Side chain size and fit in a minibinder against a bacterial ABM domain protein

A serine, small and polar, sits among the alanines, phenylalanine and valine of one helix in a bacterial ABM domain-containing protein. That helix and a nearby stretch bearing two acidic residues form the target site for a helical minibinder of 68 residues.

The target sequence is: MALLTMCMPILAGKEEKWLKKMEELHQVPAKRAFDASREVAGVHERSFLQETPAGHFVILTFEGDDPEASFGKIMQNMPEDFAEFAKDVHGLDVNSPPPPLPKLIYDSRG

The starting binder sequence is: QFPSTPKGLADELVRLVRKGRPMELDAVLAHIFETRPLDAVEAIVDLAAARLGDIQRVWLQGVADGHR

This is the structural model for those sequences.
């Protein structure tokens, strides 16, 4: 089981829109669909909100046999309204080259 | 209003999956389940699923399972 982590900002002024989206994703039809899509992609995904004086950030964790490949599949199959939300709230543009994935710098077990 | 034909309903299911609108998808599926016998429901779902990839099919089937 491998771990991929990443961090993305919640852009200034978008905090309420982000929170409303998370509330919607916890509703049964949305949550069932979202959860099933992660199982098919091959990952256990978790999202964390980190509030700081420098801004608010979402920390994502993806655990699986090949979480980079699974993440790529999720990104390539992102529904249109989710892609628009990602651009508006997080500044992620699917039409631009993706930023590099986080680099592991320290591992206390390896 | 909902389309009245199996093809029209399947088209709407595909569109809503591709848009990522699970609440509206649930409403269309609820209508289909309420107005048609189960074998007709499954035929419509199969028409939509045939046009979708594996992640998209799971979206569709996951919401549909809530009505089964």
């Amino acid at each position: 089981m491998a771990l991929l982590t990443m961090c993305m900002p919640i852009l200034a002024g978008k905090e309420e829109k982000w929170l409303k989206k998370m509330e919607e994703l916890h509703q049964v039809p949305a949550k069932r669909a979202f959860d099933a899509s992660r199982e098919v992609a091959g990952v256990h995904e978790r999202s964390f909100l980190q509030e700081t004086p420098a801004g608010h950030f979402v920390i994502l964790t993806f655990e699986g046999d090949d979480p980079e490949a699974s993440f790529g599949k999720i990104m390539q199959n992102m529904p249109e309204d989710f892609a628009e939300f990602a651009k508006d709230v997080h500044g992620l543009d699917v039409n631009s080259p993706p930023p590099p994935l986080p680099k592991l710098i320290y591992d206390s077990r390896g | 209003q909902f389309p009245s034909t199996p093809k029209g309903l399947a088209d709407e299911l595909v569109r809503l999956v591709r848009k990522g609108r699970p609440m509206e998808l649930d409403a269309v599926l609820a209508h289909i389940f309420e107005t048609r016998p189960l074998d007709a429901v499954e035929a419509i779902v199969d028409l939509a699923a045939a046009r979708l990839g594996d992640i998209q099919r799971v979206w569709l089937q996951g919401v549909a399972d809530g009505h089964r």

Every verdict on binding, like every structure, is computed rather than measured. Each mutant is made from the baseline, the best binder so far, and is compared with it.

Under P22F, the interface with the target is predicted to become stronger. The proline, in the binder's second helix, touches only target A30, whereas phenylalanine also reaches A33, F34 and F82. Nearby, binder W59 gives up target F82 and gains a hydrogen bond to target S37. The larger ring probably covers a nonpolar patch that proline leaves open, and this mutant becomes the baseline.

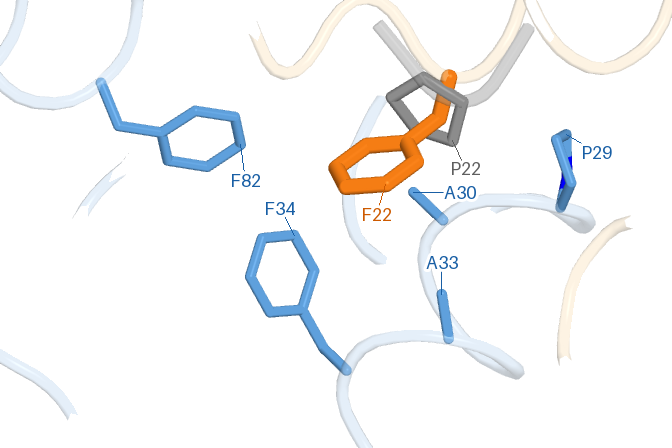
P22F is shown with the old side chain in gray, the new one in orange, and target P29, A30, A33, F34 and F82 in blue. Throughout, dashed lines are the polar contacts of just the one model drawn; the text counts only contacts that most of the models share.

In the presence of V58A, modelled binding appears enhanced. Alanine at this position in the binder's fourth helix meets the same target residues as valine: A36, S37 and V40. Its neighbors adjust, with binder D54 gaining contact with target V40 and a salt bridge to K73, and binder I55 trading target S37 for A41, although binder W59 loses target F34. A smaller side chain may let the two helices settle together more easily. V58A is carried forward.

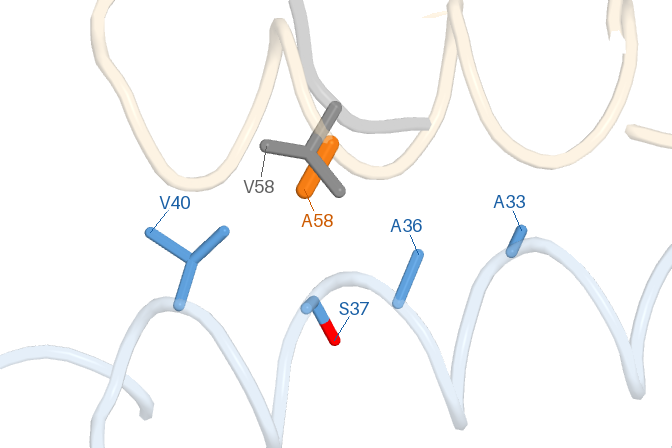
V58A is shown with target A33, A36, S37 and V40.

With R18D, predicted binding deteriorates relative to the baseline. Either residue, in the binder's first helix, makes a backbone-to-backbone hydrogen bond with target E80, so the contacts do not explain the loss. One possibility is repulsion between the new negative charge and the target's acidic E80 and D81. Arginine stays.

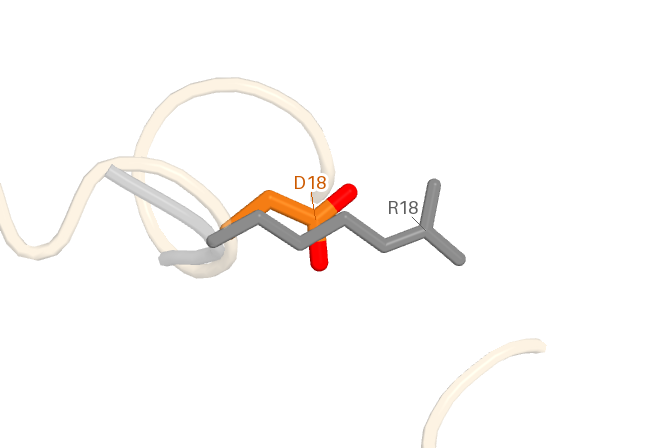
R18D is shown, with no target residue close enough to draw.

For the D65N mutant, expected affinity is similar to that of the baseline. Aspartate and asparagine, in the fourth helix, both merely graze target R32. The negative charge seems to contribute little at so marginal a contact, and the mutation is not kept.

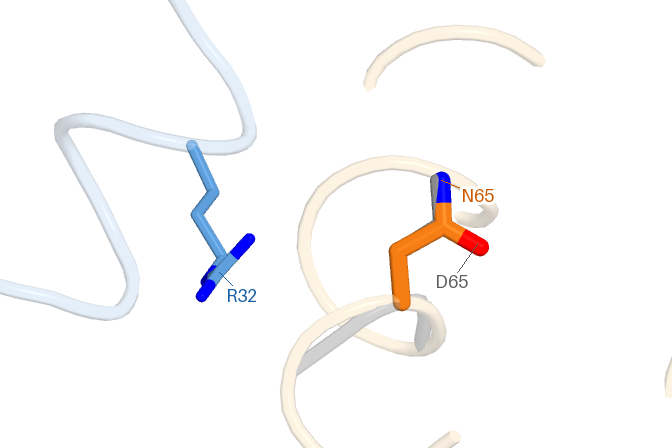
D65N is shown with target R32.

Under K19M, the computed interface becomes neither stronger nor weaker. The lysine, in the first helix, lies against target E80 and forms a salt bridge with it. Methionine loses both interactions but preserves the backbone hydrogen bond to target D81. Salt bridges often yield little net energy because water competes for both charges, which may be the case here. The baseline is unchanged.

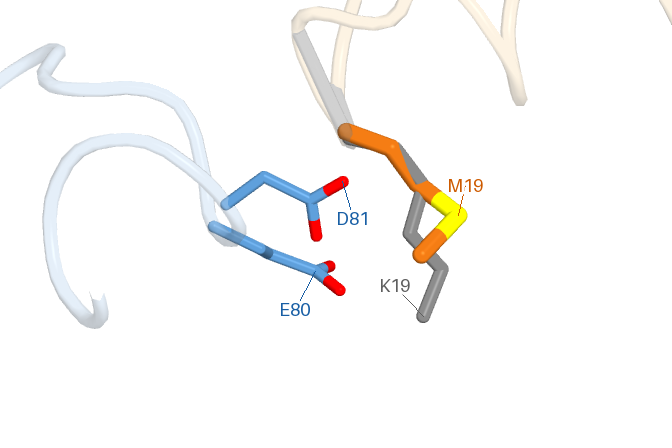
K19M is shown with target E80 and D81.

In the presence of W59F, predicted binding appears greatly enhanced. The tryptophan, in the fourth helix, contacts target A33, S37, N77 and P79 and forms a hydrogen bond with that serine. Phenylalanine gives up the bond and the N77 contact but reaches target F34. Meanwhile, binder Q56 gains a hydrogen bond to the backbone of target N77, and binder V63 meets target A33. The smaller ring probably seats better, which would outweigh the lost bond. W59F joins P22F+V58A in the baseline.

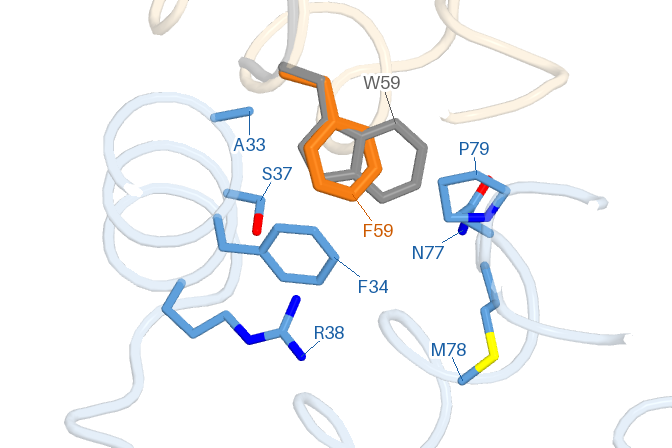
W59F is shown with target A33, F34, S37, R38, N77, M78 and P79.

With F59L, computed binding holds steady against the new baseline. Leucine touches target A33, F34, S37 and P79, just as phenylalanine does. This suggests that the pocket needs a nonpolar group of suitable size and has no special requirement for an aromatic ring. Phenylalanine is retained.

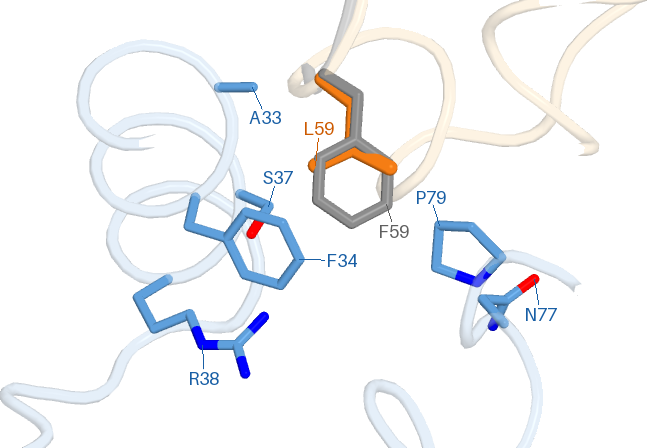
F59L is shown with target A33, F34, S37, R38, N77 and P79.

The R21K mutant has a predicted affinity close to the baseline's. From the loop between the binder's first two helices, either side chain forms a salt bridge with target D81. The two positive groups appear interchangeable here, and arginine remains.

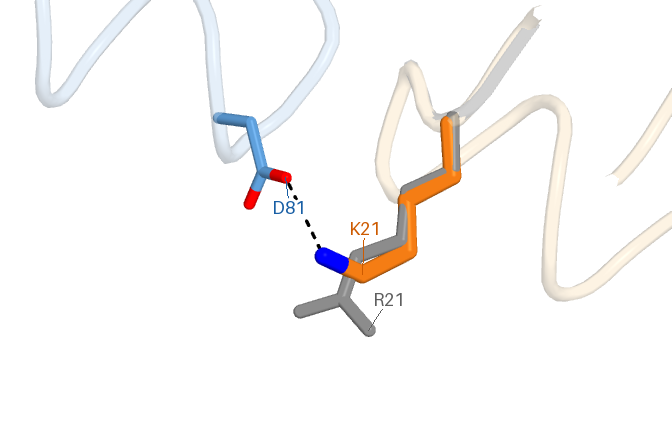
R21K is shown with target D81.

Under F22Y, the interface is expected to weaken. Tyrosine keeps the contacts with target A30, A33 and F34 but exchanges F82 for P29, and binder Q56 loses its hydrogen bond to target N77. A hydroxyl is costly to bury without a partner, so it may displace the ring from the nonpolar patch. The baseline keeps phenylalanine.

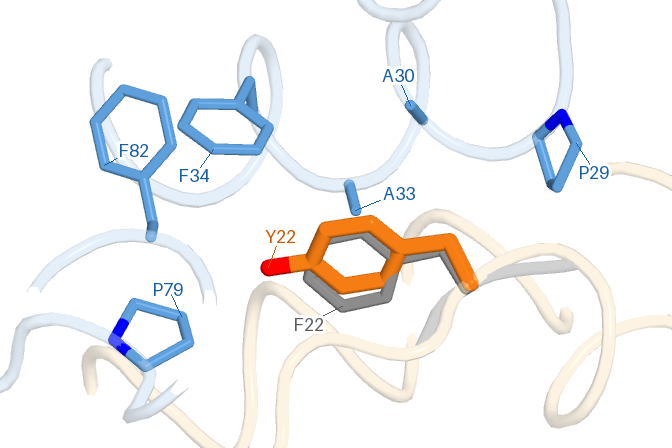
F22Y is shown with target P29, A30, A33, F34, P79 and F82.

In the presence of D26W, modelled binding appears unaffected. The aspartate, in the second helix, rests against target P29. Tryptophan extends this contact to target V28, and binder F22 now touches target P29 as well. Extra contact at what seems to be the rim of the site brings no evident benefit, so the mutation is set aside.

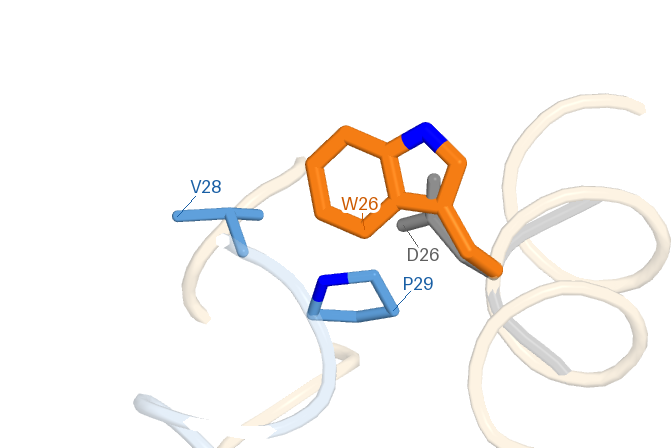
D26W is shown with target V28 and P29.

With R51Q, predicted binding stays level with the baseline. Neither arginine nor glutamine at this position in the third helix makes a lasting contact with the target, which is consistent with the neutral result. The mutation is not carried forward.

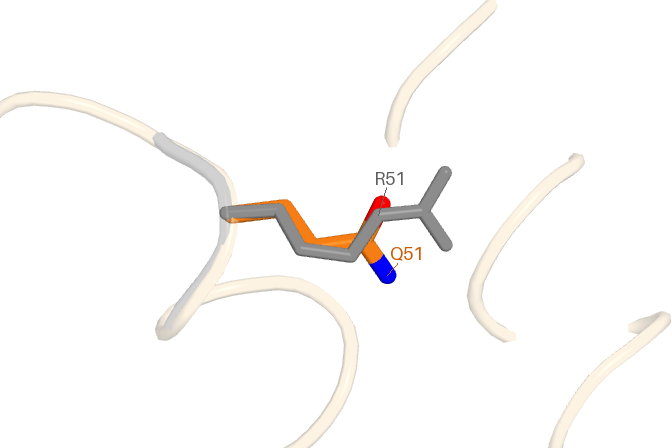
R51Q is shown without target residues, as none lies near enough.

For the A58L mutant, computed affinity is far lower than the baseline's. Alanine nestles against target A36, S37 and V40, but leucine touches only V40. The disruption spreads along the binder's helix: D54 loses target V40, I55 loses target A41, and Q56 loses its bond to target N77. Leucine probably acts as a wedge between the helices, in keeping with the earlier advantage of alanine over valine. Alanine stays.

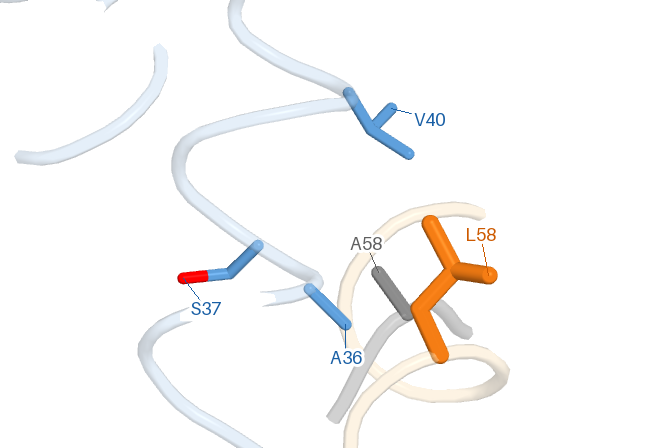
A58L is shown with target A36, S37 and V40.

Under R18T, the modelled interface is about as strong as before. Threonine preserves the backbone hydrogen bond to target E80 and also leans against that residue, while the bond from binder Q56 to target N77 disappears. Since a neutral residue can replace arginine, the earlier penalty for aspartate more likely reflects its negative charge than the absence of arginine. The baseline stands.

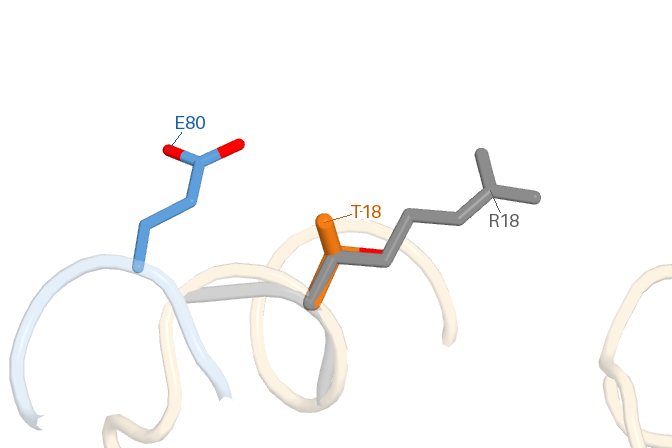
R18T is shown with target E80.

In the presence of G20I, predicted binding appears sharply diminished. The glycine, in the loop after the first helix, only brushes target P79 and F82. Isoleucine presses against target M78 and P79, but binder R18 and K19 lose their hold on target E80, including the backbone hydrogen bond and the salt bridge. Glycine takes little room and allows backbone angles that branched residues resist, and either property could be what lets this loop lie close to the target. The mutation is rejected.

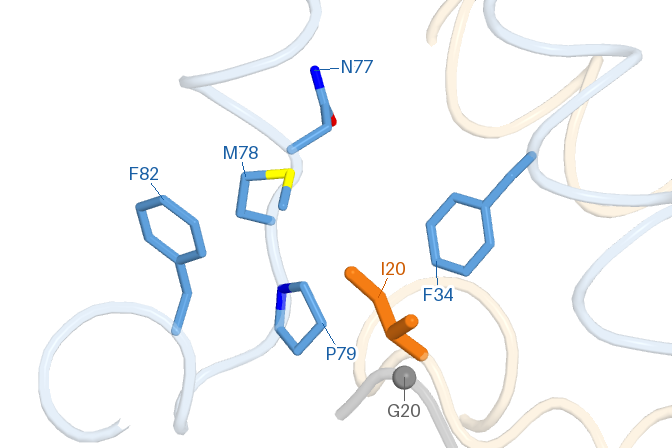
G20I is shown with target F34, N77, M78, P79 and F82.

With I55T, computed binding falls below the baseline. The isoleucine, in the fourth helix, lies against target A41, K73 and N77. Threonine keeps A41 and forms a hydrogen bond to N77, but no longer reaches K73. The new polar bond apparently fails to repay the lost nonpolar packing, so isoleucine is retained.

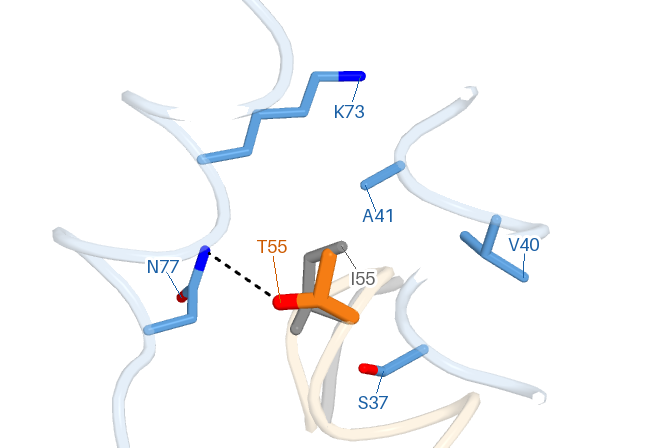
I55T is shown with target S37, V40, A41, K73 and N77.

The A58Y mutant has a much lower predicted affinity than the baseline. Like leucine, tyrosine loses target A36 and S37 and touches only V40. Binder D54 also parts from target V40 and loses its salt bridge to K73. An aliphatic and an aromatic side chain thus fail in much the same way, which points to bulk as the cause. Alanine again remains.

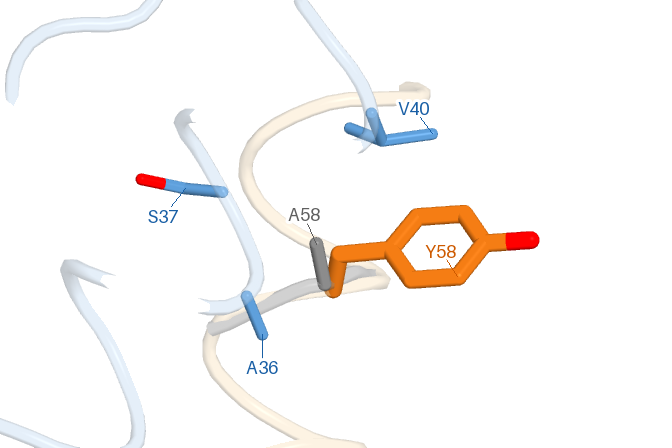
A58Y is shown with target A36, S37 and V40.

Under F59V, the interface is predicted to become weaker. Valine retains target A33 but loses F34, S37 and P79. Binder A58 also loses target S37, and binder Q56 its bond to target N77. Valine seems too short for a pocket that leucine and phenylalanine fill and that tryptophan may crowd. The mutation is dropped.

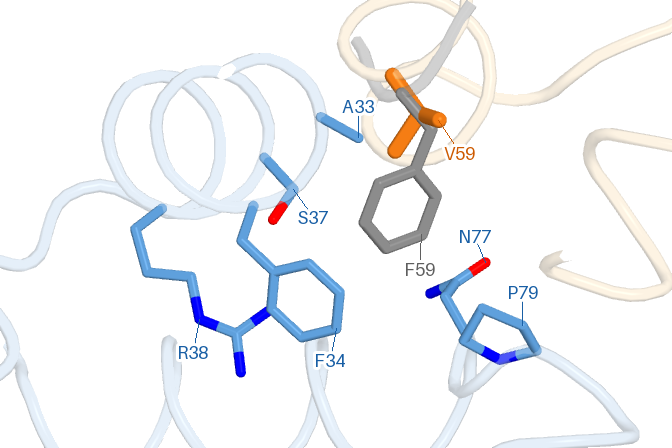
F59V is shown with target A33, F34, S37, R38, N77 and P79.

In the presence of P37S, computed binding appears unaffected. This position lies in a binder loop and is unrelated to the target's S37. Neither proline nor serine engages the target consistently, and although the bond from binder Q56 to target N77 is lost, no penalty is evident. Proline is kept.

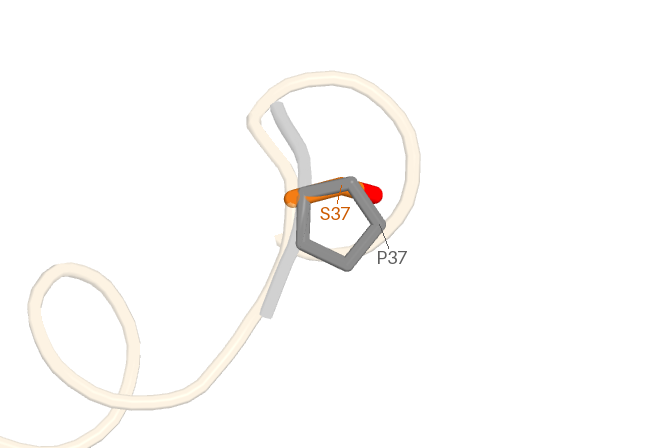
P37S is shown, with no target residue near enough to include.

The best design of the series is therefore P22F+V58A+W59F. Its predicted binding is far better than that of the starting binder, and its interface is modelled with confidence.

Its sequence is: QFPSTPKGLADELVRLVRKGRFMELDAVLAHIFETRPLDAVEAIVDLAAARLGDIQRAFLQGVADGHR

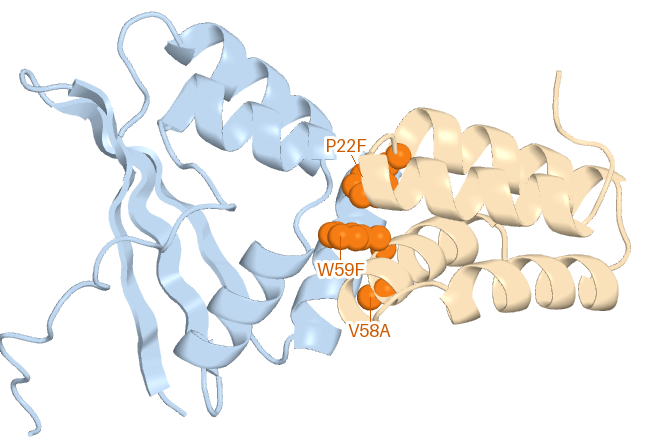
The whole final complex is shown with the target in pale blue, the binder in pale orange, and the side chains that differ from the start as orange spheres.

Against this target, the predictions favor a nonpolar core of closely matched sizes, carried by binder positions 22, 55, 58 and 59. Position 22 does best with phenylalanine against target A30, A33, F34 and F82. Position 59 suits phenylalanine or leucine, which reach both target F34 and P79. Position 55 prefers isoleucine to threonine, and position 58 calls for a side chain as small as alanine where the binder crosses target A36, S37 and V40.

Beside this core, the predictions favor glycine at binder position 20, with the neighboring backbone hydrogen bonded to target E80 and D81. The side chains at binder positions 18, 19 and 21 tolerate some variation, although only positive residues are compared at 21. The changes to avoid in the binder are bulk at 20 or 58, a negative charge at 18, a ring hydroxyl at 22, a small polar residue at 55, and a side chain as large as tryptophan or as short as valine at 59.